Substitutions in a minibinder against a Pseudomonas aeruginosa endonuclease

The target was the DNA/RNA non-specific endonuclease of Pseudomonas aeruginosa.

Target sequence: MVEGLGKLPAPQGPKGTGTALREVEVSSGSKGSWTKELNKPEPNTIYKVDGNKTYQTDSLGRVEKVESNLSLTKSDRNTYQQCIAGKCGVSGDEGGHLIASIFNGPGEKLNLLPMNGNLNKGAWKSMENTWSSALKQGQMVSVKIEPVYSGSSVRPDRFTVRYSIDGGRPVIVDFKNSPGGI

Starting binder sequence: QNLLANYSDEEVEKAAKAVKKMVEEEGEDLKDELKEVEAQMKEEDEEDRAFIKRFIKHMKKLIQ

This is the structural model for those sequences.
């Protein structure tokens, strides 16, 4: 008898349970050959991307978690998708990369979220610079990023980031999705 | 809800200008980006294609 997550002995039934999430193993794309599945993320799915990134979507198809062992490999940007993710700047948001392109972050929609432009260019980028500096020194960097949503909004209210360098003590950073991350 | 279907022509024009700015900041050519968007249109559902066609129209104006 398999039970749902946090569930007691007799669930309502096997269907509609928090069944093991569908897992998809894919490579991210590049200009001229973007990966279709990553531009149309499905709900309740685990995407294992490029062998070093794991995304999880929620019941509304929103990314709720990405984990990665970072590397310095510049990926292509999808400027159109990035524009759309941030409503092309109409609201002061940008299409923020969860995993930056300098760390081989996918250019597809799965890796793009509305992010306040000031946060994206400021505190978030500063955090990424810490990661890139560590990698350039030959250190290992592991990250976990969890966008946090309200209701059915596709715009996260905030991001919880946990990262470690060389397996050391994790650093935890919480950013509100607003100017300065505060 | 499909936010793309609700863009006014003015908003689509602003979107195209935003893409132009991003492309220029990366040191790339807007003509090449137009080809990218045209390729992406072929992979989209009918609803999204309507928006992309409007978007392409404005990109072409900016290239002239």
């Amino acid at each position: 008898m398999v039970e749902g997550l946090g569930k007691l002995p007799a669930p309502q039934g096997p269907k509609g349970t928090g069944t093991a999430l569908r897992e998809v193993e894919v490579s991210s794309g590049s200009k001229g050959s973007w990966t279709k599945e990553l531009n149309k993320p499905e709900p309740n799915t685990i995407y294992k991307v490029d062998g070093n990134k794991t995304y999880q979507t929620d019941s509304l198809g929103r990314v709720e978690k990405v984990e990665s062992n970072l590397s310095l490999t510049k990926s292509d940007r999808n400027t159109y998708q990035q524009c759309i993710a941030g409503k092309c700047g109409v609201s002061g948001d940008e299409g923020g990369h969860l995993i930056a392109s300098i760390f081989n972050g996918p250019g597809e929609k799965l890796n793009l979220l509305p992010m306040n432009g000031n946060l994206n260019k400021g505190a978030w980028k500063s955090m990424e610079n810490t990661w890139s500096s560590a990698l350039k020194q030959g250190q290992m960097v592991s990250v976990k990023i969890e966008p946090v949503y309200s209701g059915s909004s596709v715009r996260p209210d905030r991001f919880t980031v946990r990262y470690s360098i060389d397996g050391g003590r994790p650093v935890i950073v919480d950013f509100k999705n607003s100017p300065g991350g505060i | 809800q499909n936010l793309l279907a609700n863009y006014s022509d003015e908003e689509v024009e602003k979107a195209a200008k935003a893409v132009k700015k991003m492309v220029e900041e990366e040191g790339e050519d807007l003509k090449d980006e137009l080809k990218e968007v045209e390729a992406q249109m072929k992979e989209e559902d009918e609803e999204d294609r309507a928006f992309i066609k409007r978007f392409i129209k404005h990109m072409k104006k900016l290239i002239q």

All structures and effects reported here come from computational prediction, not from measurement.

1. L3M replaced Leu3, in the binder's first helix, which only grazed the target's Lys87. Predicted affinity was essentially unchanged from the starting design. Methionine brushed Lys87 just as lightly, suggesting that this position contributed little, and Leu3 stayed.

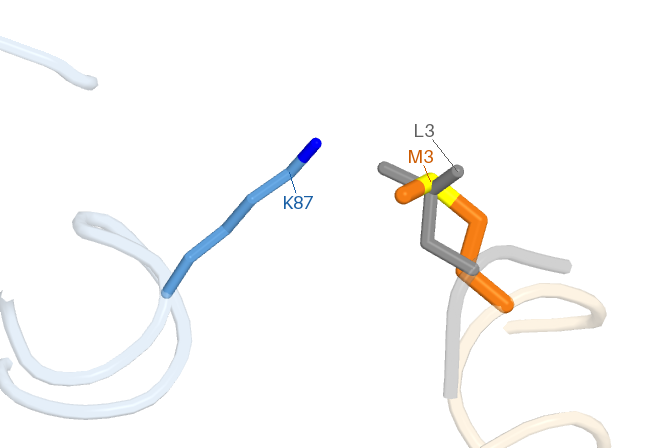
L3M is shown near the target's Lys87, with the old side chain in gray, the new one in orange and target residues in blue. Here and below, any dashes link polar atoms that lie close in one sampled model; a bond that most other predictions lack is treated as absent in the text.

2. E26D/E33A/E44V changed binder glutamates in helix 2, helix 3 and the following loop, which formed salt bridges with the target's Arg77, Lys31 and Lys40, respectively. Predicted affinity decreased, and the variant was dropped. It could not be placed reliably on the target. Shortening one acid and removing the others plausibly weakened charge pairing, though no single substitution could be blamed.

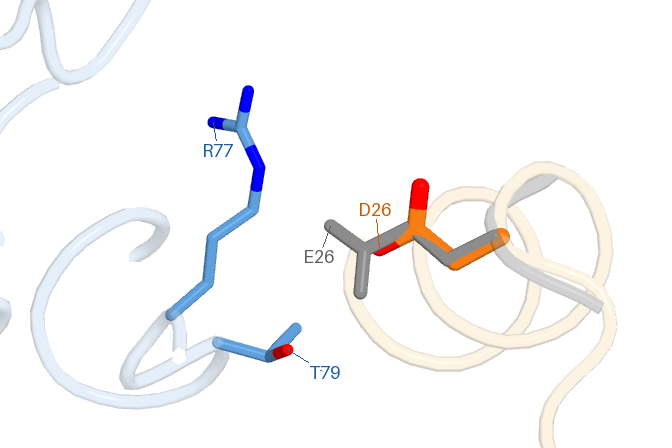
E26D is shown with the target's Arg77 and Thr79, the variant superposed on the earlier design's pose.

3. F55K put lysine in place of Phe55, which rested against the target's Tyr80 from binder helix 4. Predicted affinity was lower, so Phe55 remained. The model found no dependable binding arrangement. A flexible, charged chain was probably a poor replacement for a ring beside the tyrosine.

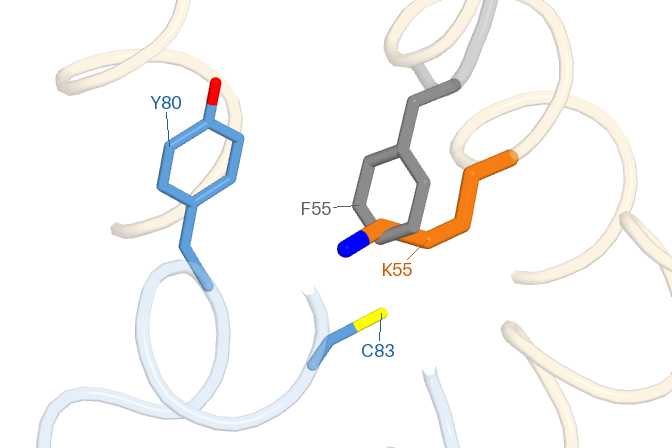
F55K is shown with the target's Tyr80 and Cys83.

4. A39L/E43Q/I52T altered binder helices 3 and 4. Ala39 had no consistent partner, Glu43 lay against the target's Lys36, and Ile52 against its Tyr80. Predicted affinity increased greatly, making this the best design so far. Leu39 reached the target's Gly32, Gln43 hydrogen-bonded to the Trp34 backbone while staying against Lys36, and Thr52 hydrogen-bonded to Tyr80. These additions apparently outweighed the loss of the salt bridges from binder Glu26 and Glu33, but their individual shares could not be separated.

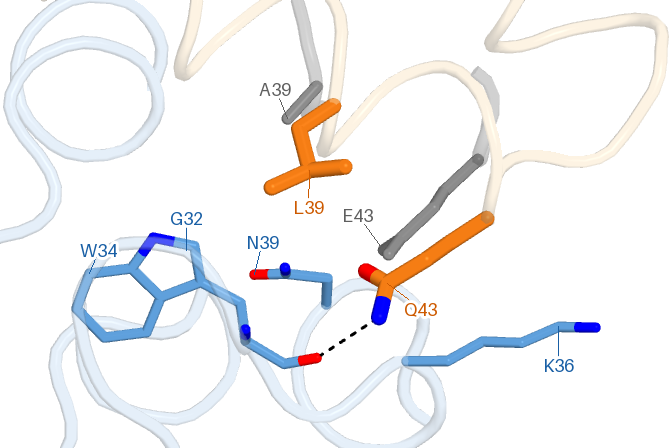
E43Q and A39L are shown with the target's Gly32, Trp34, Lys36 and Asn39.

5. A15D/E36W/L39F changed binder helices 2 and 3. Ala15 lightly touched the target's Cys83 and Lys87, and Leu39 covered its Gly32. Glu36 lay against the target's Lys31 and hydrogen-bonded to Trp34 and the Gly32 backbone. Predicted affinity was far lower than for the best design so far, and none of the substitutions was kept. Asp15 gained a salt bridge with Lys87 and Phe39 still met Gly32, but Trp36 offered only packing. Losing the Glu36 hydrogen bonds was a plausible cause, although not an isolated one.

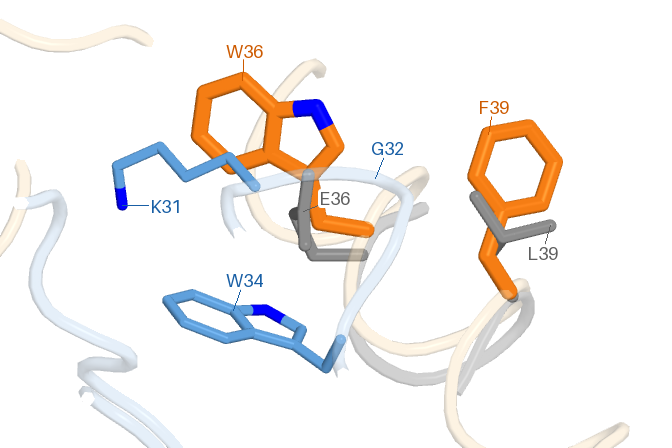
E36W and L39F are shown with the target's Lys31, Gly32 and Trp34.

6. V19F enlarged Val19, which sat against the target's Cys83 from binder helix 2. Predicted affinity barely moved, and valine was retained. The ring also reached the target's Thr79 and Tyr80, but other contacts were reshuffled, with binder Glu33 gaining a salt bridge to Lys31 and Glu28 losing one. Gains and losses may have canceled.

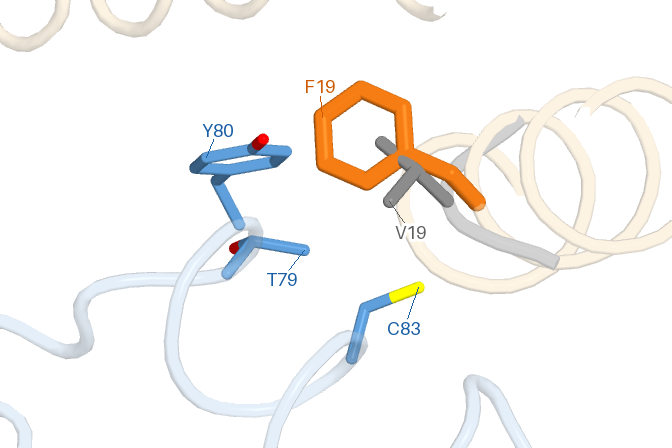
V19F is shown with the target's Thr79, Tyr80 and Cys83.

7. M22S shortened Met22 in binder helix 2, which stretched across the target's Thr79, Gln82 and Cys83. Predicted affinity stayed about the same, and the substitution was not adopted. Serine kept only a faint contact with Thr79. The contacts did not explain why losing that packing cost so little.

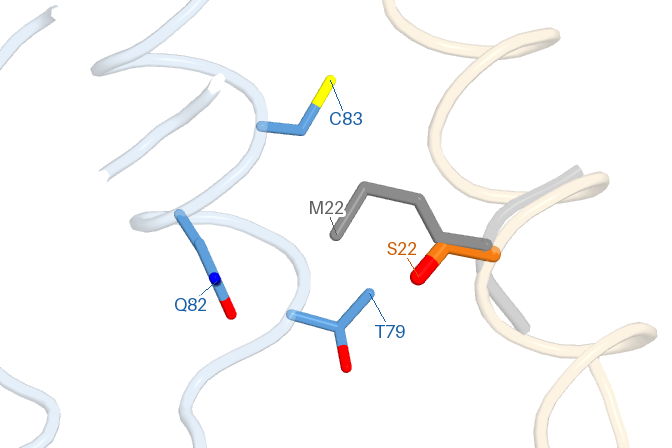
M22S is shown with the target's Thr79, Gln82 and Cys83.

8. T52V exchanged binder Thr52, hydrogen-bonded to the target's Tyr80, for a residue of similar shape without a hydroxyl. Predicted affinity decreased sharply, so threonine stayed. Val52 hardly reached Tyr80. Because the two side chains are so close in size, the hydrogen bond was very likely what mattered.

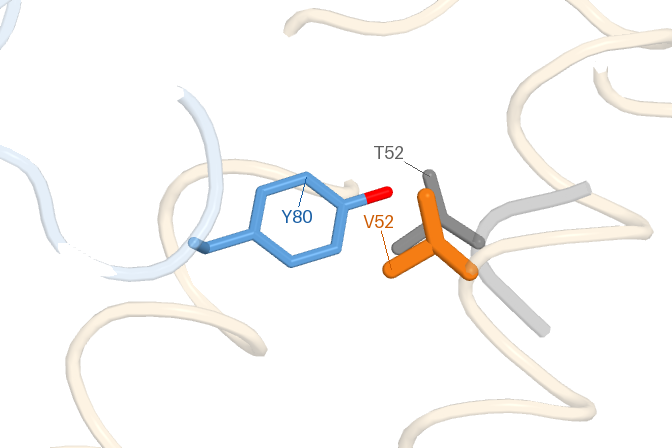
T52V is shown with the target's Tyr80.

9. K14Y/E33F/Q43P replaced binder Lys14, which skimmed the target's Lys87, along with Glu33 and Gln43, which hydrogen-bonded to the backbone of the target's Tyr80 and Trp34, respectively. Predicted affinity was much lower, and the variant was discarded. Its placement on the target was uncertain. Neither phenylalanine nor proline could supply those side-chain hydrogen bonds, and proline may have distorted helix 3, but the causes could not be separated.

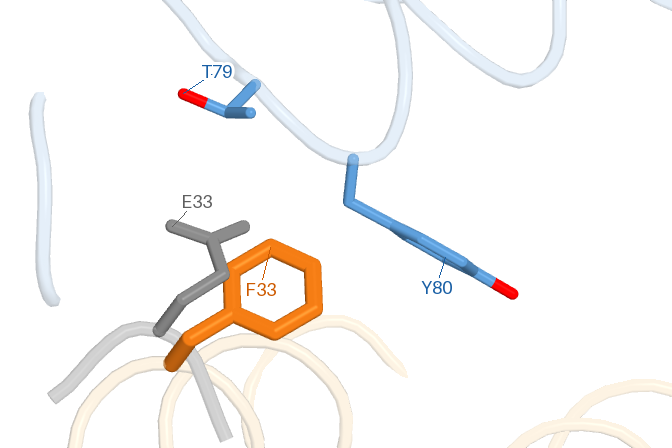
E33F is shown with the target's Thr79 and Tyr80.

10. V19I/V37A/Q43A altered binder Val19, which lay against the target's Cys83, Val37, which lay against its Tyr80, and Gln43, which met its Trp34 and Lys36. A large decrease in predicted affinity followed, and the best design so far stood. No trustworthy complex emerged. Since position 19 had tolerated phenylalanine, the alanines were the likelier cause, one trimming the packing at Tyr80 and the other removing a hydrogen-bonding group.

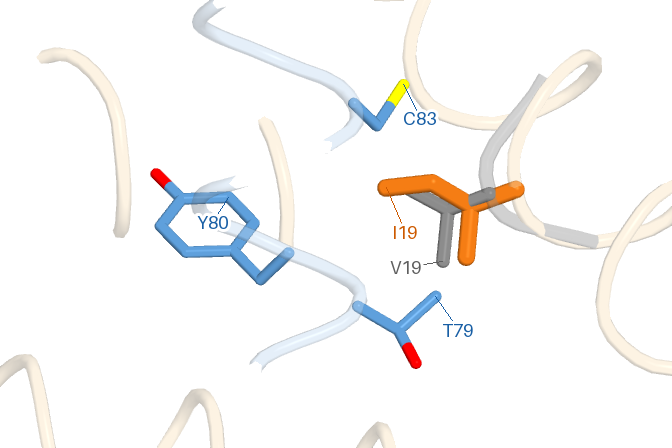
V19I is shown with the target's Thr79, Tyr80 and Cys83, the variant superposed on the earlier design's pose.

11. A15L lengthened Ala15 in binder helix 2, which was just within reach of the target's Cys83 and Lys87. Predicted affinity was higher, and this became the best design so far. Leu15 settled against Cys83, Ile84 and Lys87, while binder Gln40 gained a hydrogen bond to the target's Asn39. Leucine probably filled a nonpolar space along the target helix that alanine had left open.

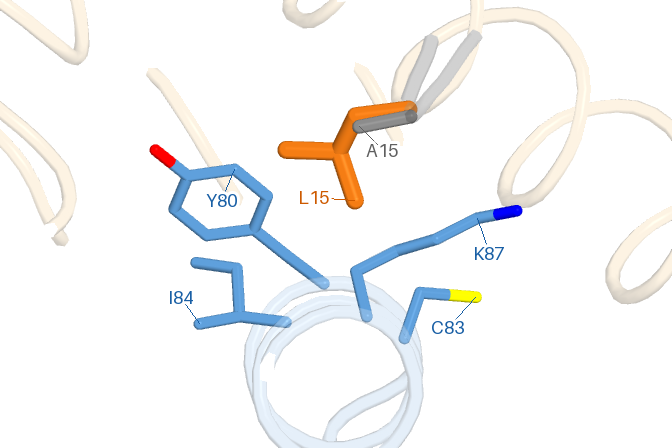
A15L is shown with the target's Tyr80, Cys83, Ile84 and Lys87.

12. K14R swapped one positive side chain for another at binder Lys14, which made only glancing contact with the target's Lys87. There was no real change in predicted affinity, and lysine was kept. Arg14 brushed the target's Cys88 and Gly89 instead, consistent with a position on the rim of the interface.

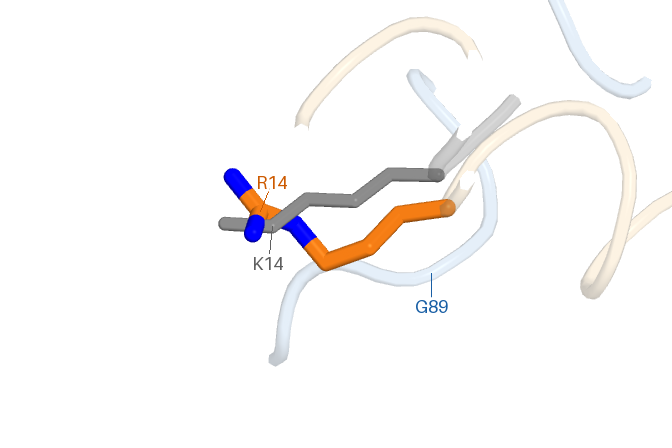
K14R is shown with the target's Gly89.

13. F51I replaced Phe51 in binder helix 4, by then only lightly in contact with the target's Tyr80. Predicted affinity decreased, so Phe51 stayed. Ile51 had no lasting partner, and the hydrogen bonds from binder Thr52 to Tyr80 and from binder Gln40 to Asn39 disappeared. The ring may have helped indirectly by holding its neighbors in position.

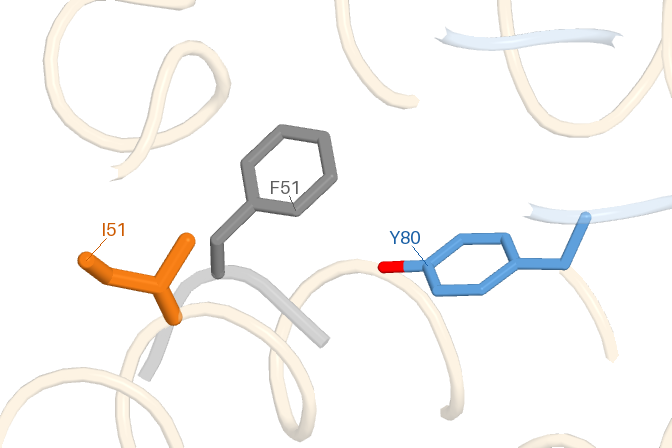
F51I is shown with the target's Tyr80.

14. E33S shortened Glu33 in binder helix 3, which hydrogen-bonded to the backbone of the target's Tyr80. Predicted affinity was lower, and the substitution was rejected. Ser33 made no consistent contact, and binder Gln40 lost its bond to the target's Asn39. Serine was presumably too short to span the gap, and it also lacked the negative charge.

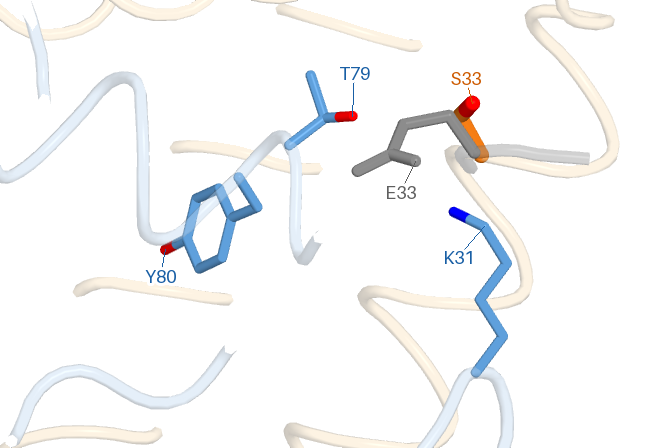
E33S is shown with the target's Lys31, Thr79 and Tyr80.

15. E36D removed a methylene from binder Glu36, which lay against the target's Lys31 and hydrogen-bonded to its Trp34 and Gly32 backbone. Predicted affinity increased, and the variant took over as the best design so far. Asp36 preserved those interactions and added packing against Trp34. Binder Glu33 regained its salt bridge with Lys31, and binder Gln40 moved against Trp34 while giving up its bond to Asn39. The shorter acid probably let helix 3 fit more snugly against this target loop.

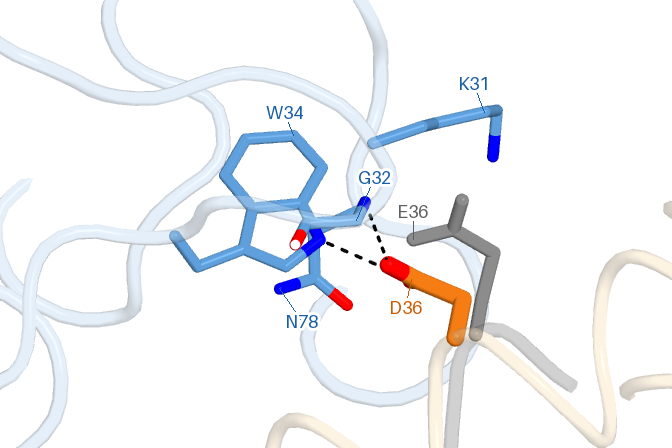
E36D is shown with the target's Lys31, Gly32, Trp34 and Asn78.

16. D45W replaced Asp45, in the loop between binder helices 3 and 4, which formed a salt bridge with the target's Lys40. The variant had lower predicted affinity and was set aside. Trp45 leaned against Lys40, but that packing apparently could not make up for the lost charge pair.

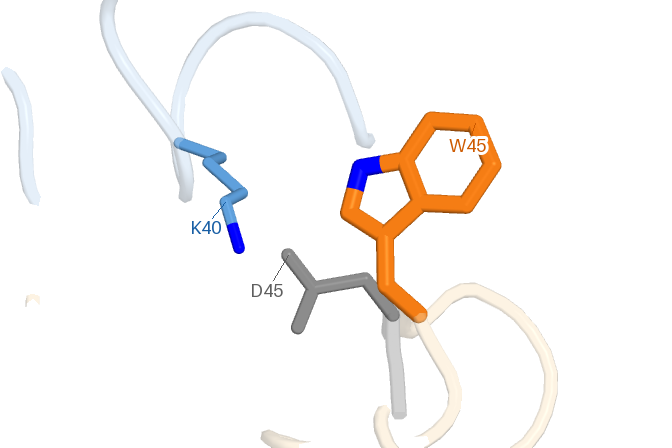
D45W is shown with the target's Lys40.

17. F55H changed the ring at binder Phe55, which rested on the target's Tyr80. Predicted affinity held about level, and phenylalanine remained. His55 lay against Tyr80 too. Together with the earlier lysine variant, this suggested that a flat ring mattered more here than strong hydrophobicity.

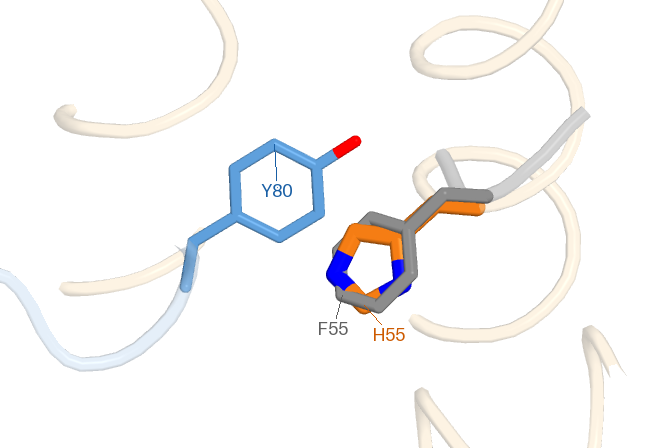
F55H is shown with the target's Tyr80.

18. Q1S shortened the binder's N-terminal Gln1, which touched the target's Lys109. Predicted affinity was much the same, and the substitution was not carried forward. Ser1 lost the contact, which probably counted for little at a mobile chain end.

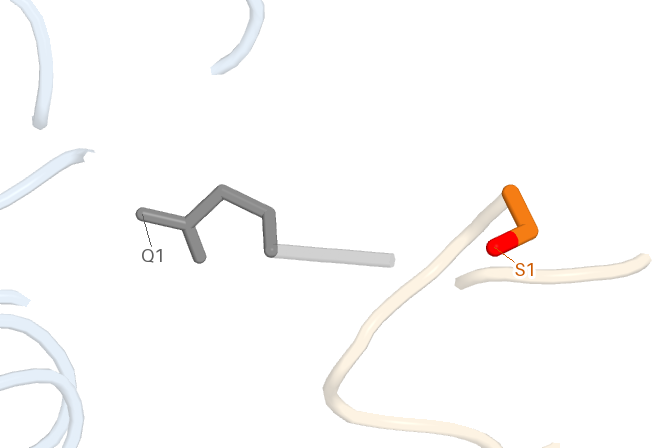
Q1S is shown with the old binder superposed on the new pose and no target residue close enough to draw.

The best design overall was variant 15, carrying A15L/E36D/A39L/E43Q/I52T. Its predicted affinity was far higher than that of the starting design, and its interface was modelled with confidence.

Final binder sequence: QNLLANYSDEEVEKLAKAVKKMVEEEGEDLKDELKDVELQMKQEDEEDRAFTKRFIKHMKKLIQ

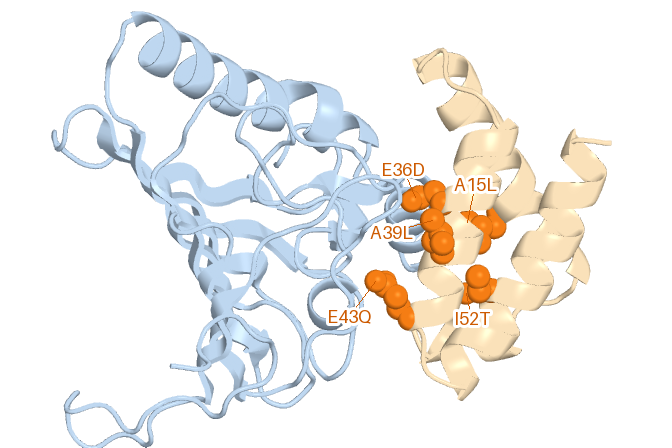
The whole final complex is shown with the target in pale blue, the binder in pale orange and side chains that differ from the start as orange spheres.

The predictions favored a binder that surrounded the target's Tyr80 with both polar and nonpolar partners. The clearest preference was for hydrogen-bonding threonine at binder position 52. Glu33 reached the tyrosine's backbone and paired with the target's Lys31, a phenylalanine or histidine ring suited position 55, and Phe51 seemed to provide support. Val37 also lay against Tyr80 but was never tested alone. Nearby, the target's Cys83, Ile84 and Lys87 favored leucine over alanine at binder position 15.

At the target loop from Lys31 to Trp34, the predictions favored a short acid at binder position 36. Leu39 and Gln43 added packing and a backbone hydrogen bond there, though their separate value was not established. The target's Lys40 favored an acid at binder position 45, with Asp48 providing a further salt bridge. Binder positions 1, 3, 14, 19 and 22 tolerated the single substitutions tried without gaining from them. The predictions argued against removing the hydroxyl at 52, replacing the rings at 51 or 55 with non-aromatic chains, cutting Glu33 back to serine, and trading the acid at 45 for bulk. The same trade at 36 looked unfavorable too, although it was tested only in combination.